Side-chain preferences of a nanobody against an ABM domain-containing protein

An arginine projects from a helix of the target, an ABM domain-containing protein, placing a long, positively charged side chain among small alanines. The site also takes in neighbouring strands and the amino terminus. All structures and binding outcomes here are computed rather than measured.

Target sequence: MSEVAVVALIVAKPGAEAKLLEQLEGIVGPTRSEEGALQYDLHRDLQEPRRFIFIERWASEAALAAHARSAHIDAYKRAAADWIESSEIRVASKVA

Starting nanobody sequence: EVQLVESGGGLVQPGGSLTLSCAASGFTVGRFYSAWYRQAPGKKRELVAGIDSDGDTEYMDSVKGRFTISRDNAKNSVYLQMNSLRAEDTAVYYCATLIGDGFFLTSVWGQGTLVTVSS

In silico complex, binder last:
């Protein structure tokens, strides 16, 4: 199976930036320990401080699917949902 | 709304064959990874076979050469062809796929279909 890239954009509700960031930071370590996690890097948008950006690489769509089902992602979804204003996730195959 | 429905399970003799079907409704099955899992009594659910968006496949070691996963995009369905069945293949078989729900990537699961391999 081919490697996949993921870009995730997550915007905190106004005033929830610190709470959301804490949750996002909390999933970095466990995610990097997953089978097939090649890159999992958390960023903050330079122009919009409420927007956080994950840049990710996964060895396969199977590895990404396992990640999406993981206990630490399930816990994150429950803990963070009330602090998220919007999000966008793109899964892509490498062209060049 | 979003649903996967398995069918095709049943009682079969060792060495026999079955085709399992997984029909998707409310979403397009071919956009992300789909897989068949199985769970025998008292055991953990395990990955049997998977198919990605490009049609690349993977299999657990004990089913390689006997099972084939496939997808028919026109029928919005995923299949598991099971040949040379053994008693150890007895389990409830589930299909699952990954979808986007607007905020997160999440899994859709079917209710399962029972396969019993017995003489």
């Amino acid at each position: 199976m081919s490697e996949v890239a993921v870009v995730a954009l997550i915007v905190a509700k106004p005033g929830a930036e610190a709470k959301l960031l804490e949750q996002l930071e909390g999933i970095v370590g466990p995610t990097r320990s997953e089978e097939g996690a090649l890159q999992y890097d958390l960023h903050r948008d330079l122009q919009e401080p409420r927007r956080f950006i994950f840049i990710e690489r996964w060895a396969s769509e199977a590895a990404l699917a396992a990640h999406a089902r993981s206990a630490h992602i399930d816990a994150y979804k429950r803990a963070a949902a009330d602090w998220i204003e919007s999000s966008e996730i793109r899964v892509a195959s490498k062209v060049a | 709304e979003v649903q996967l429905v398995e069918s095709g399970g049943g009682l079969v003799q060792p060495g026999g064959s079955l085709t399992l079907s997984c029909a998707a409704s409310g979403f397009t099955v071919g956009r992300f990874y789909s897989a068949w899992y199985r769970q025998a009594p008292g055991k953990k659910r395990e990955l049997v076979a998977g198919i990605d968006s490009d049609g690349d496949t993977e299999y657990m070691d004990s089913v390689k050469g006997r099972f084939t996963i496939s997808r028919d995009n026109a029928k919005n369905s995923v299949y598991l062809q099971m040949n040379s069945l053994r008693a150890e293949d007895t389990a409830v078989y589930y299909c699952a796929t990954l979808i986007g729900d607007g905020f997160f990537l999440t899994s859709v699961w079917g209710q399962g279909t029972l396969v019993t391999v017995s003489s």

Numbering is sequential along each chain and follows no antibody scheme. Initially, the binder's CDR1 and CDR2 loops gather around target Met1 and Glu61, its CDR3 spans helix and strand residues, and its framework reaches target Arg69. Each trial makes swaps in the parent, the best binder so far.

1. Following E58V, F104Q and T106P, the target is predicted to be bound far worse than by the parent. In the parent, CDR2 Glu58 rests on target Met1, while CDR3 Phe104 lies against target Tyr76, Lys77 and Ile84. The variant cannot be placed reliably. Losing the aromatic ring or constraining the loop with proline could be responsible, but neither is isolated.

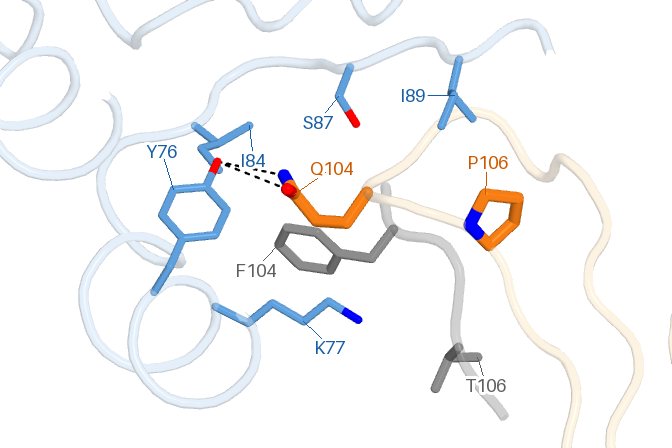
F104Q and T106P near target Tyr76, Lys77 and Ile84, with old side chains gray, new ones orange and target residues blue. Throughout, dashed lines are the polar contacts of just the one model drawn; some don't hold up in repeat predictions, and the text doesn't count them.

2. The takeaway for S107E is that predicted binding improves. In CDR3, Ser107 merely touches target Arg69, whereas the longer, negatively charged glutamate forms a salt bridge with it. This pairing apparently outweighs the lost contact between binder Trp109 and the same arginine. The variant becomes the parent.

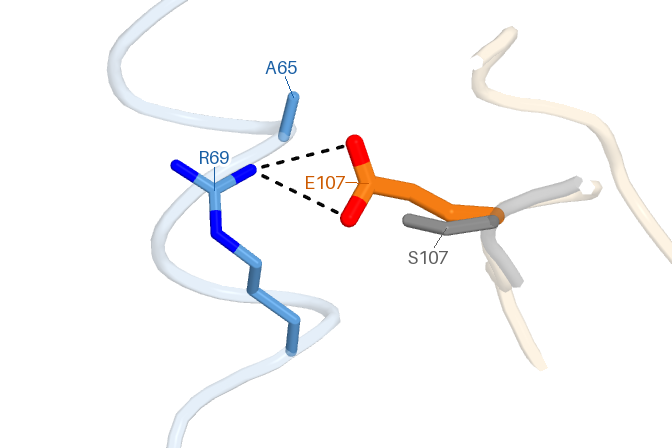
S107E beside target Ala65 and Arg69.

3. The D52N, T106S and E107S swaps seem to do little to modelled binding, and the parent stays. The binder loses both its salt bridge and Tyr37's hydrogen bond to target Arg69. However, neutral Asn52 in CDR2 removes a negative charge near target Glu61 while still touching Met1, so a loss and a gain may cancel.

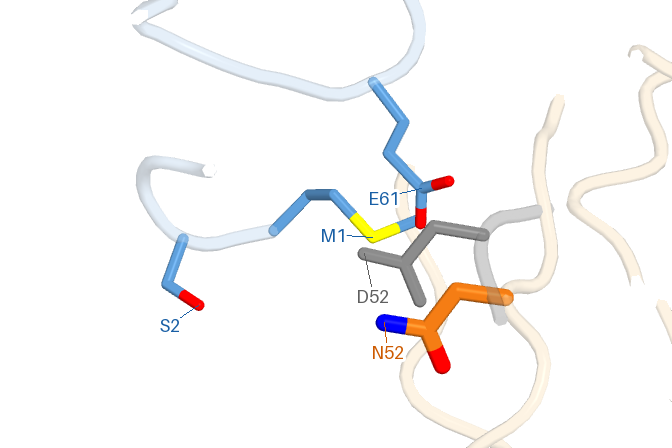
D52N beside target Met1, Ser2 and Glu61.

4. Given F32Q, Y33I and E107F, predicted binding drops sharply. The parent's CDR1 Tyr33 covers target Met1, Glu61, Ala62 and Ala65, while its Phe32 only grazes Glu61. No dependable pose emerges for the variant. Removing the broad tyrosine ring along with the charge at binder position 107 plausibly undermines two parts of the interface.

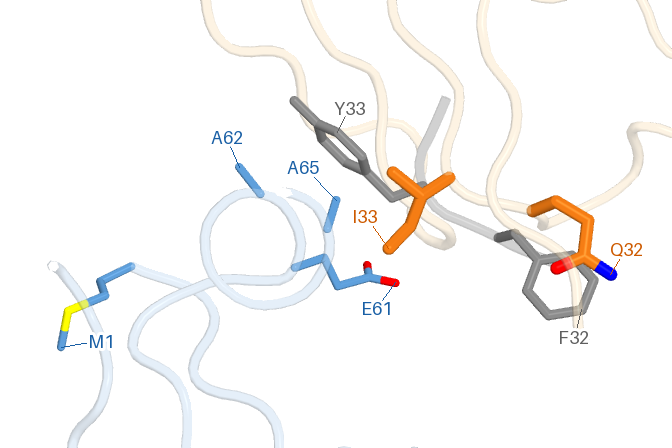
Y33I and F32Q near target Met1, Glu61, Ala62 and Ala65.

5. After D52F, S53G and D54G, the target is expected to be held far more weakly than by the parent. Binder Phe52 touches target Glu61 but not Met1, which also loses contact with binder Tyr33. Gly53 lacks the serine's hydrogen bonds to Glu61. A bulky ring followed by two flexible glycines may unsettle CDR2 as a whole.

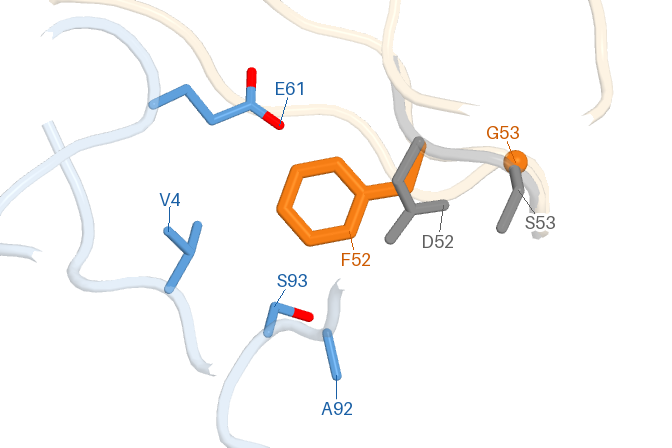
D52F and S53G near target Val4, Glu61 and Ser93, with the old binder laid onto the new pose.

6. For F32I, Y33H and E107P, the verdict is that computed binding deteriorates. Binder His33 lacks the tyrosine's contact with target Met1 and its backbone hydrogen bond to Glu61. Binder Pro107 touches target Arg69 but cannot pair with its charge. New contacts, including binder Ile32 against target Val91, apparently fail to compensate.

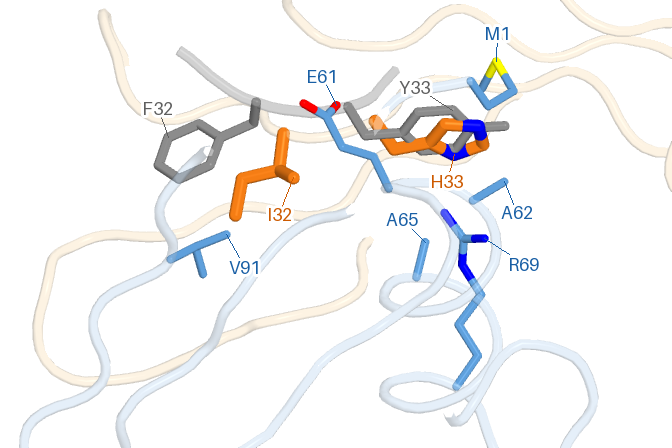
Y33H and F32I near target Met1, Glu61, Ala65 and Val91.

7. The S53Y swap appears to make no real difference to predicted binding and is not kept. Binder Ser53 hydrogen-bonds to target Glu61, whereas tyrosine finds no lasting partner. Those bonds therefore seem dispensable, perhaps because water can satisfy the glutamate equally well.

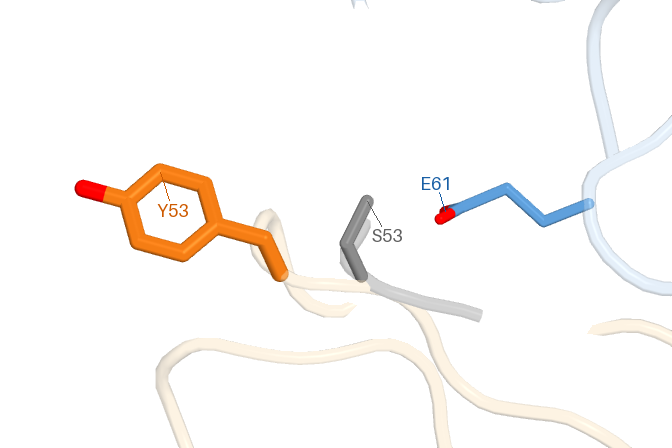
S53Y beside target Glu61.

8. Following D52K, F104L and T106S, the target is modelled as less well bound than by the parent. Binder Lys52 hydrogen-bonds to target Ser2 but forms no salt bridge with Glu61. Binder Leu104 keeps target Tyr76 while trading Lys77 and Ile84 for Ile10 and Ile89. The pose shifts, bringing binder Arg31 near the like-charged target Arg90. The smaller leucine may seat CDR3 differently, although the swaps cannot be separated.

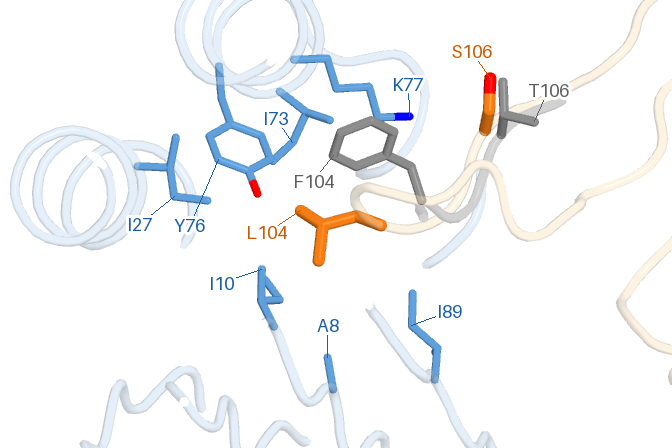
F104L and T106S near target Ile10, Tyr76, Lys77 and Ile89.

9. The result for Y33R, D52F and F103G is that predicted binding deteriorates severely. The parent's CDR3 Phe103 lies against target Ile84 and Ser86 and makes a backbone hydrogen bond to Ser87. Glycine removes that ring just as the other swaps alter the binder surface facing target Met1 and Glu61. With no trustworthy pose for the variant, the cause remains uncertain.

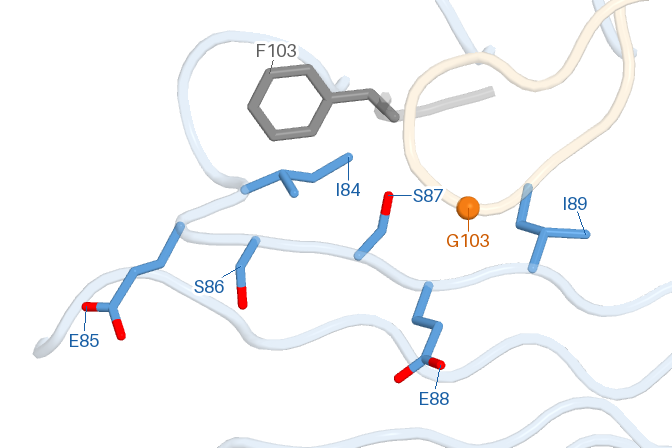
F103G near target Ile84, Ser86 and Ser87, with the variant laid onto the earlier design's pose.

10. The D54Q swap seems to help predicted binding and is carried forward. In CDR2, Asp54 has no stable target contact, while glutamine brushes target Ser2, Glu61 and Ser93. Such light contacts explain little, though removing a negative charge from a loop facing Glu61 may contribute.

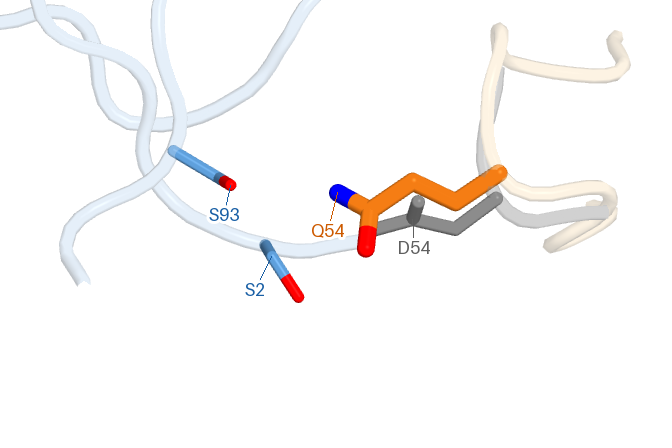
D54Q beside target Ser2 and Ser93.

11. Given Y33R, modelled binding drops. Binder Arg33 keeps the backbone hydrogen bond to target Glu61 but loses the tyrosine's contacts with Met1 and Ala65. It also brings positive charge close to target Arg69. A neutral ring seems better suited to this alanine-rich helix face.

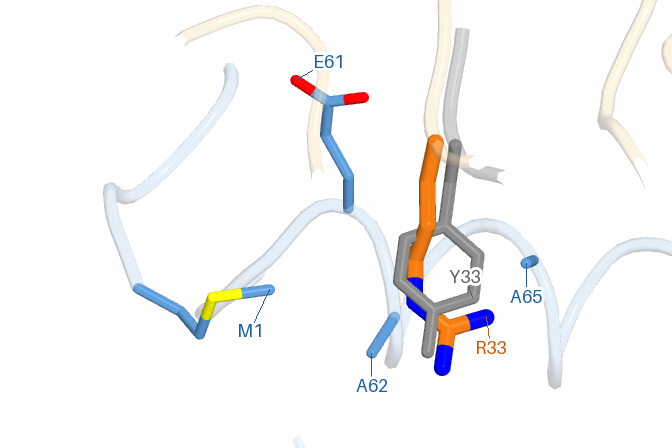
Y33R near target Met1, Glu61, Ala62 and Ala65.

12. After I99T, the target is expected to be bound about as well as by the parent, which stays. Neither isoleucine nor the smaller, polar threonine engages the target steadily from this CDR3 position. Elsewhere, binder Phe103 gains packing against target Ser87, and binder Tyr37 loses its packing against target Arg69.

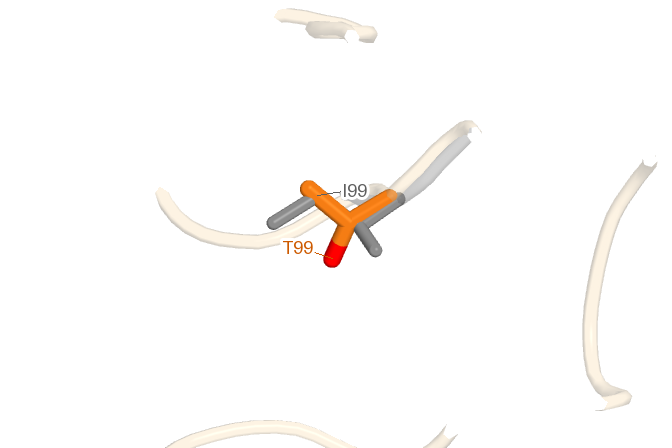
I99T, with no target residue close enough to be drawn.

13. The takeaway for R31T is that computed binding holds steady, and the parent is again retained. Neither side chain makes a lasting target contact from this CDR1 position, which probably explains why the positive charge is not missed.

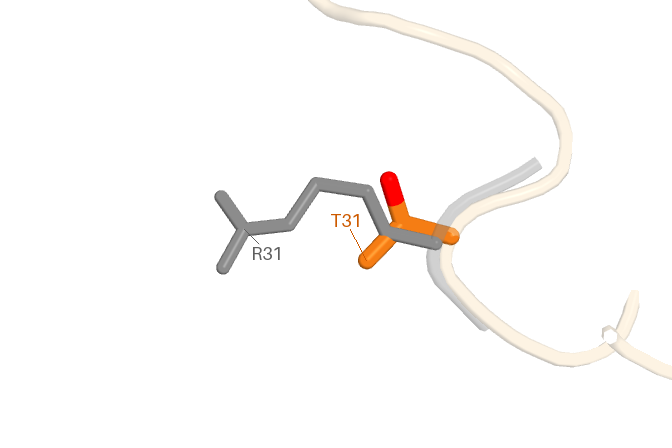
R31T, with no target residue near enough to show.

14. The D52N, G102R and E107F swaps seem to hurt predicted binding greatly. Binder Asn52 still touches target Met1 and Glu61, but CDR3 Arg102 loses the glycine's backbone hydrogen bond to target Ser87. Binder Phe107 lies on target Ala65 and Arg69 without a salt bridge, and binder Tyr37 no longer hydrogen-bonds to that arginine. These polar losses may together explain the decline.

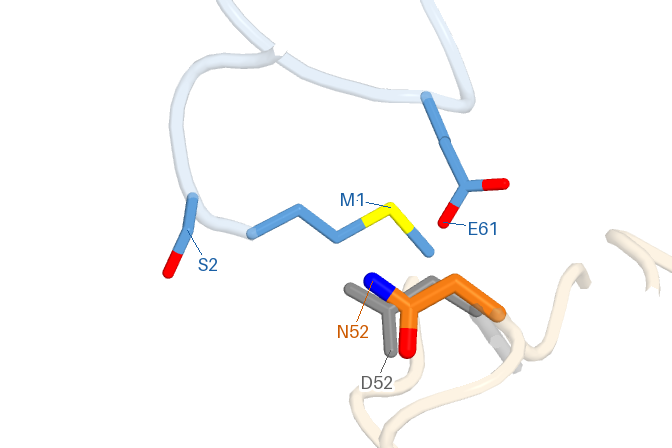
D52N near target Met1, Ser2 and Glu61.

15. Given R31T, I99T and D101I, predicted binding rises, and all three swaps enter the parent. None of these binder positions holds a steady target contact before or after, so the contacts leave the gain unexplained. The first two swaps are neutral singly, which points to D101I in CDR3 or to the combination, possibly acting through loop conformation.

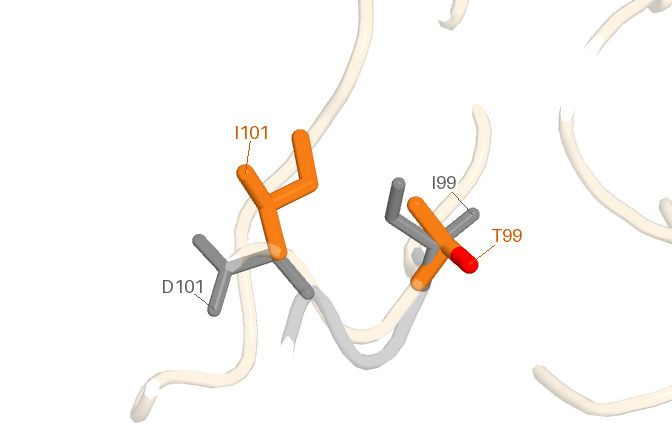
D101I and I99T, with no target residue close enough to be drawn.

16. Following L105F, the target is predicted to be bound far worse than by the parent. In CDR3, phenylalanine keeps the leucine's contacts with target Leu64 and Ile89 and its backbone hydrogen bond to Lys77, and also reaches Val91. However, binder Thr106 loses its hydrogen bond to target Lys77. The ring may be too bulky for this hydrophobic recess and so displace its neighbour.

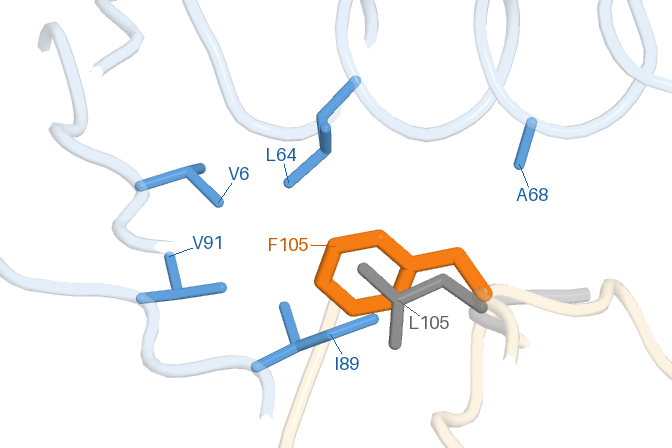
L105F among target Val6, Leu64, Ala68, Ile89 and Val91.

The best design is that of trial 15, carrying R31T, D54Q, I99T, D101I and S107E. It is predicted to bind far better than the start, with a confidently modelled interface.

Final sequence: EVQLVESGGGLVQPGGSLTLSCAASGFTVGTFYSAWYRQAPGKKRELVAGIDSQGDTEYMDSVKGRFTISRDNAKNSVYLQMNSLRAEDTAVYYCATLTGIGFFLTEVWGQGTLVTVSS

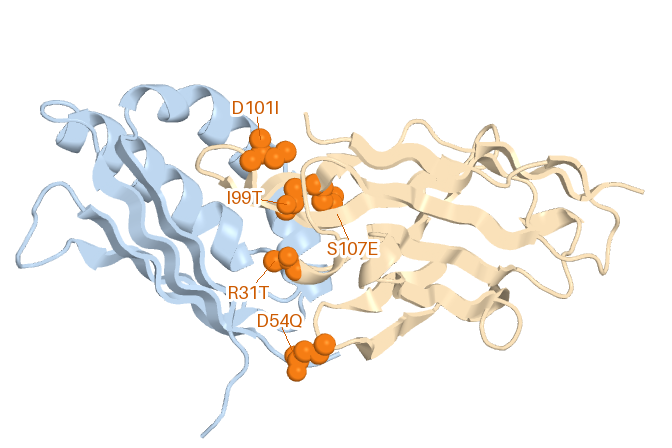
The final complex, with the target pale blue, the binder pale orange and side chains that differ from the start as orange spheres.

The predictions favor a hydrophobic CDR3 core, with binder Phe103 along target residues 84 to 87, Phe104 against target Tyr76, Lys77, Ala81 and Ile84, and Leu105 against target Leu64 and Ile89. Both phenylalanines are replaced only alongside other swaps, so their individual importance is inferred. Binder Tyr33 suits the patch around target Glu61 and Ala65, while Glu107 and framework Tyr37 give target Arg69 a salt bridge and a hydrogen bond. At the binder's periphery, glutamine is preferred to aspartate at 54, as isoleucine may be at 101, and positions 31, 53 and 99 tolerate the single swaps tried.

The predictions disfavor arginine at binder position 33 and phenylalanine at 105. Less certainly, they argue against combinations that remove the interface's aromatic rings, put phenylalanine at 52, replace Gly102 or introduce proline into CDR3.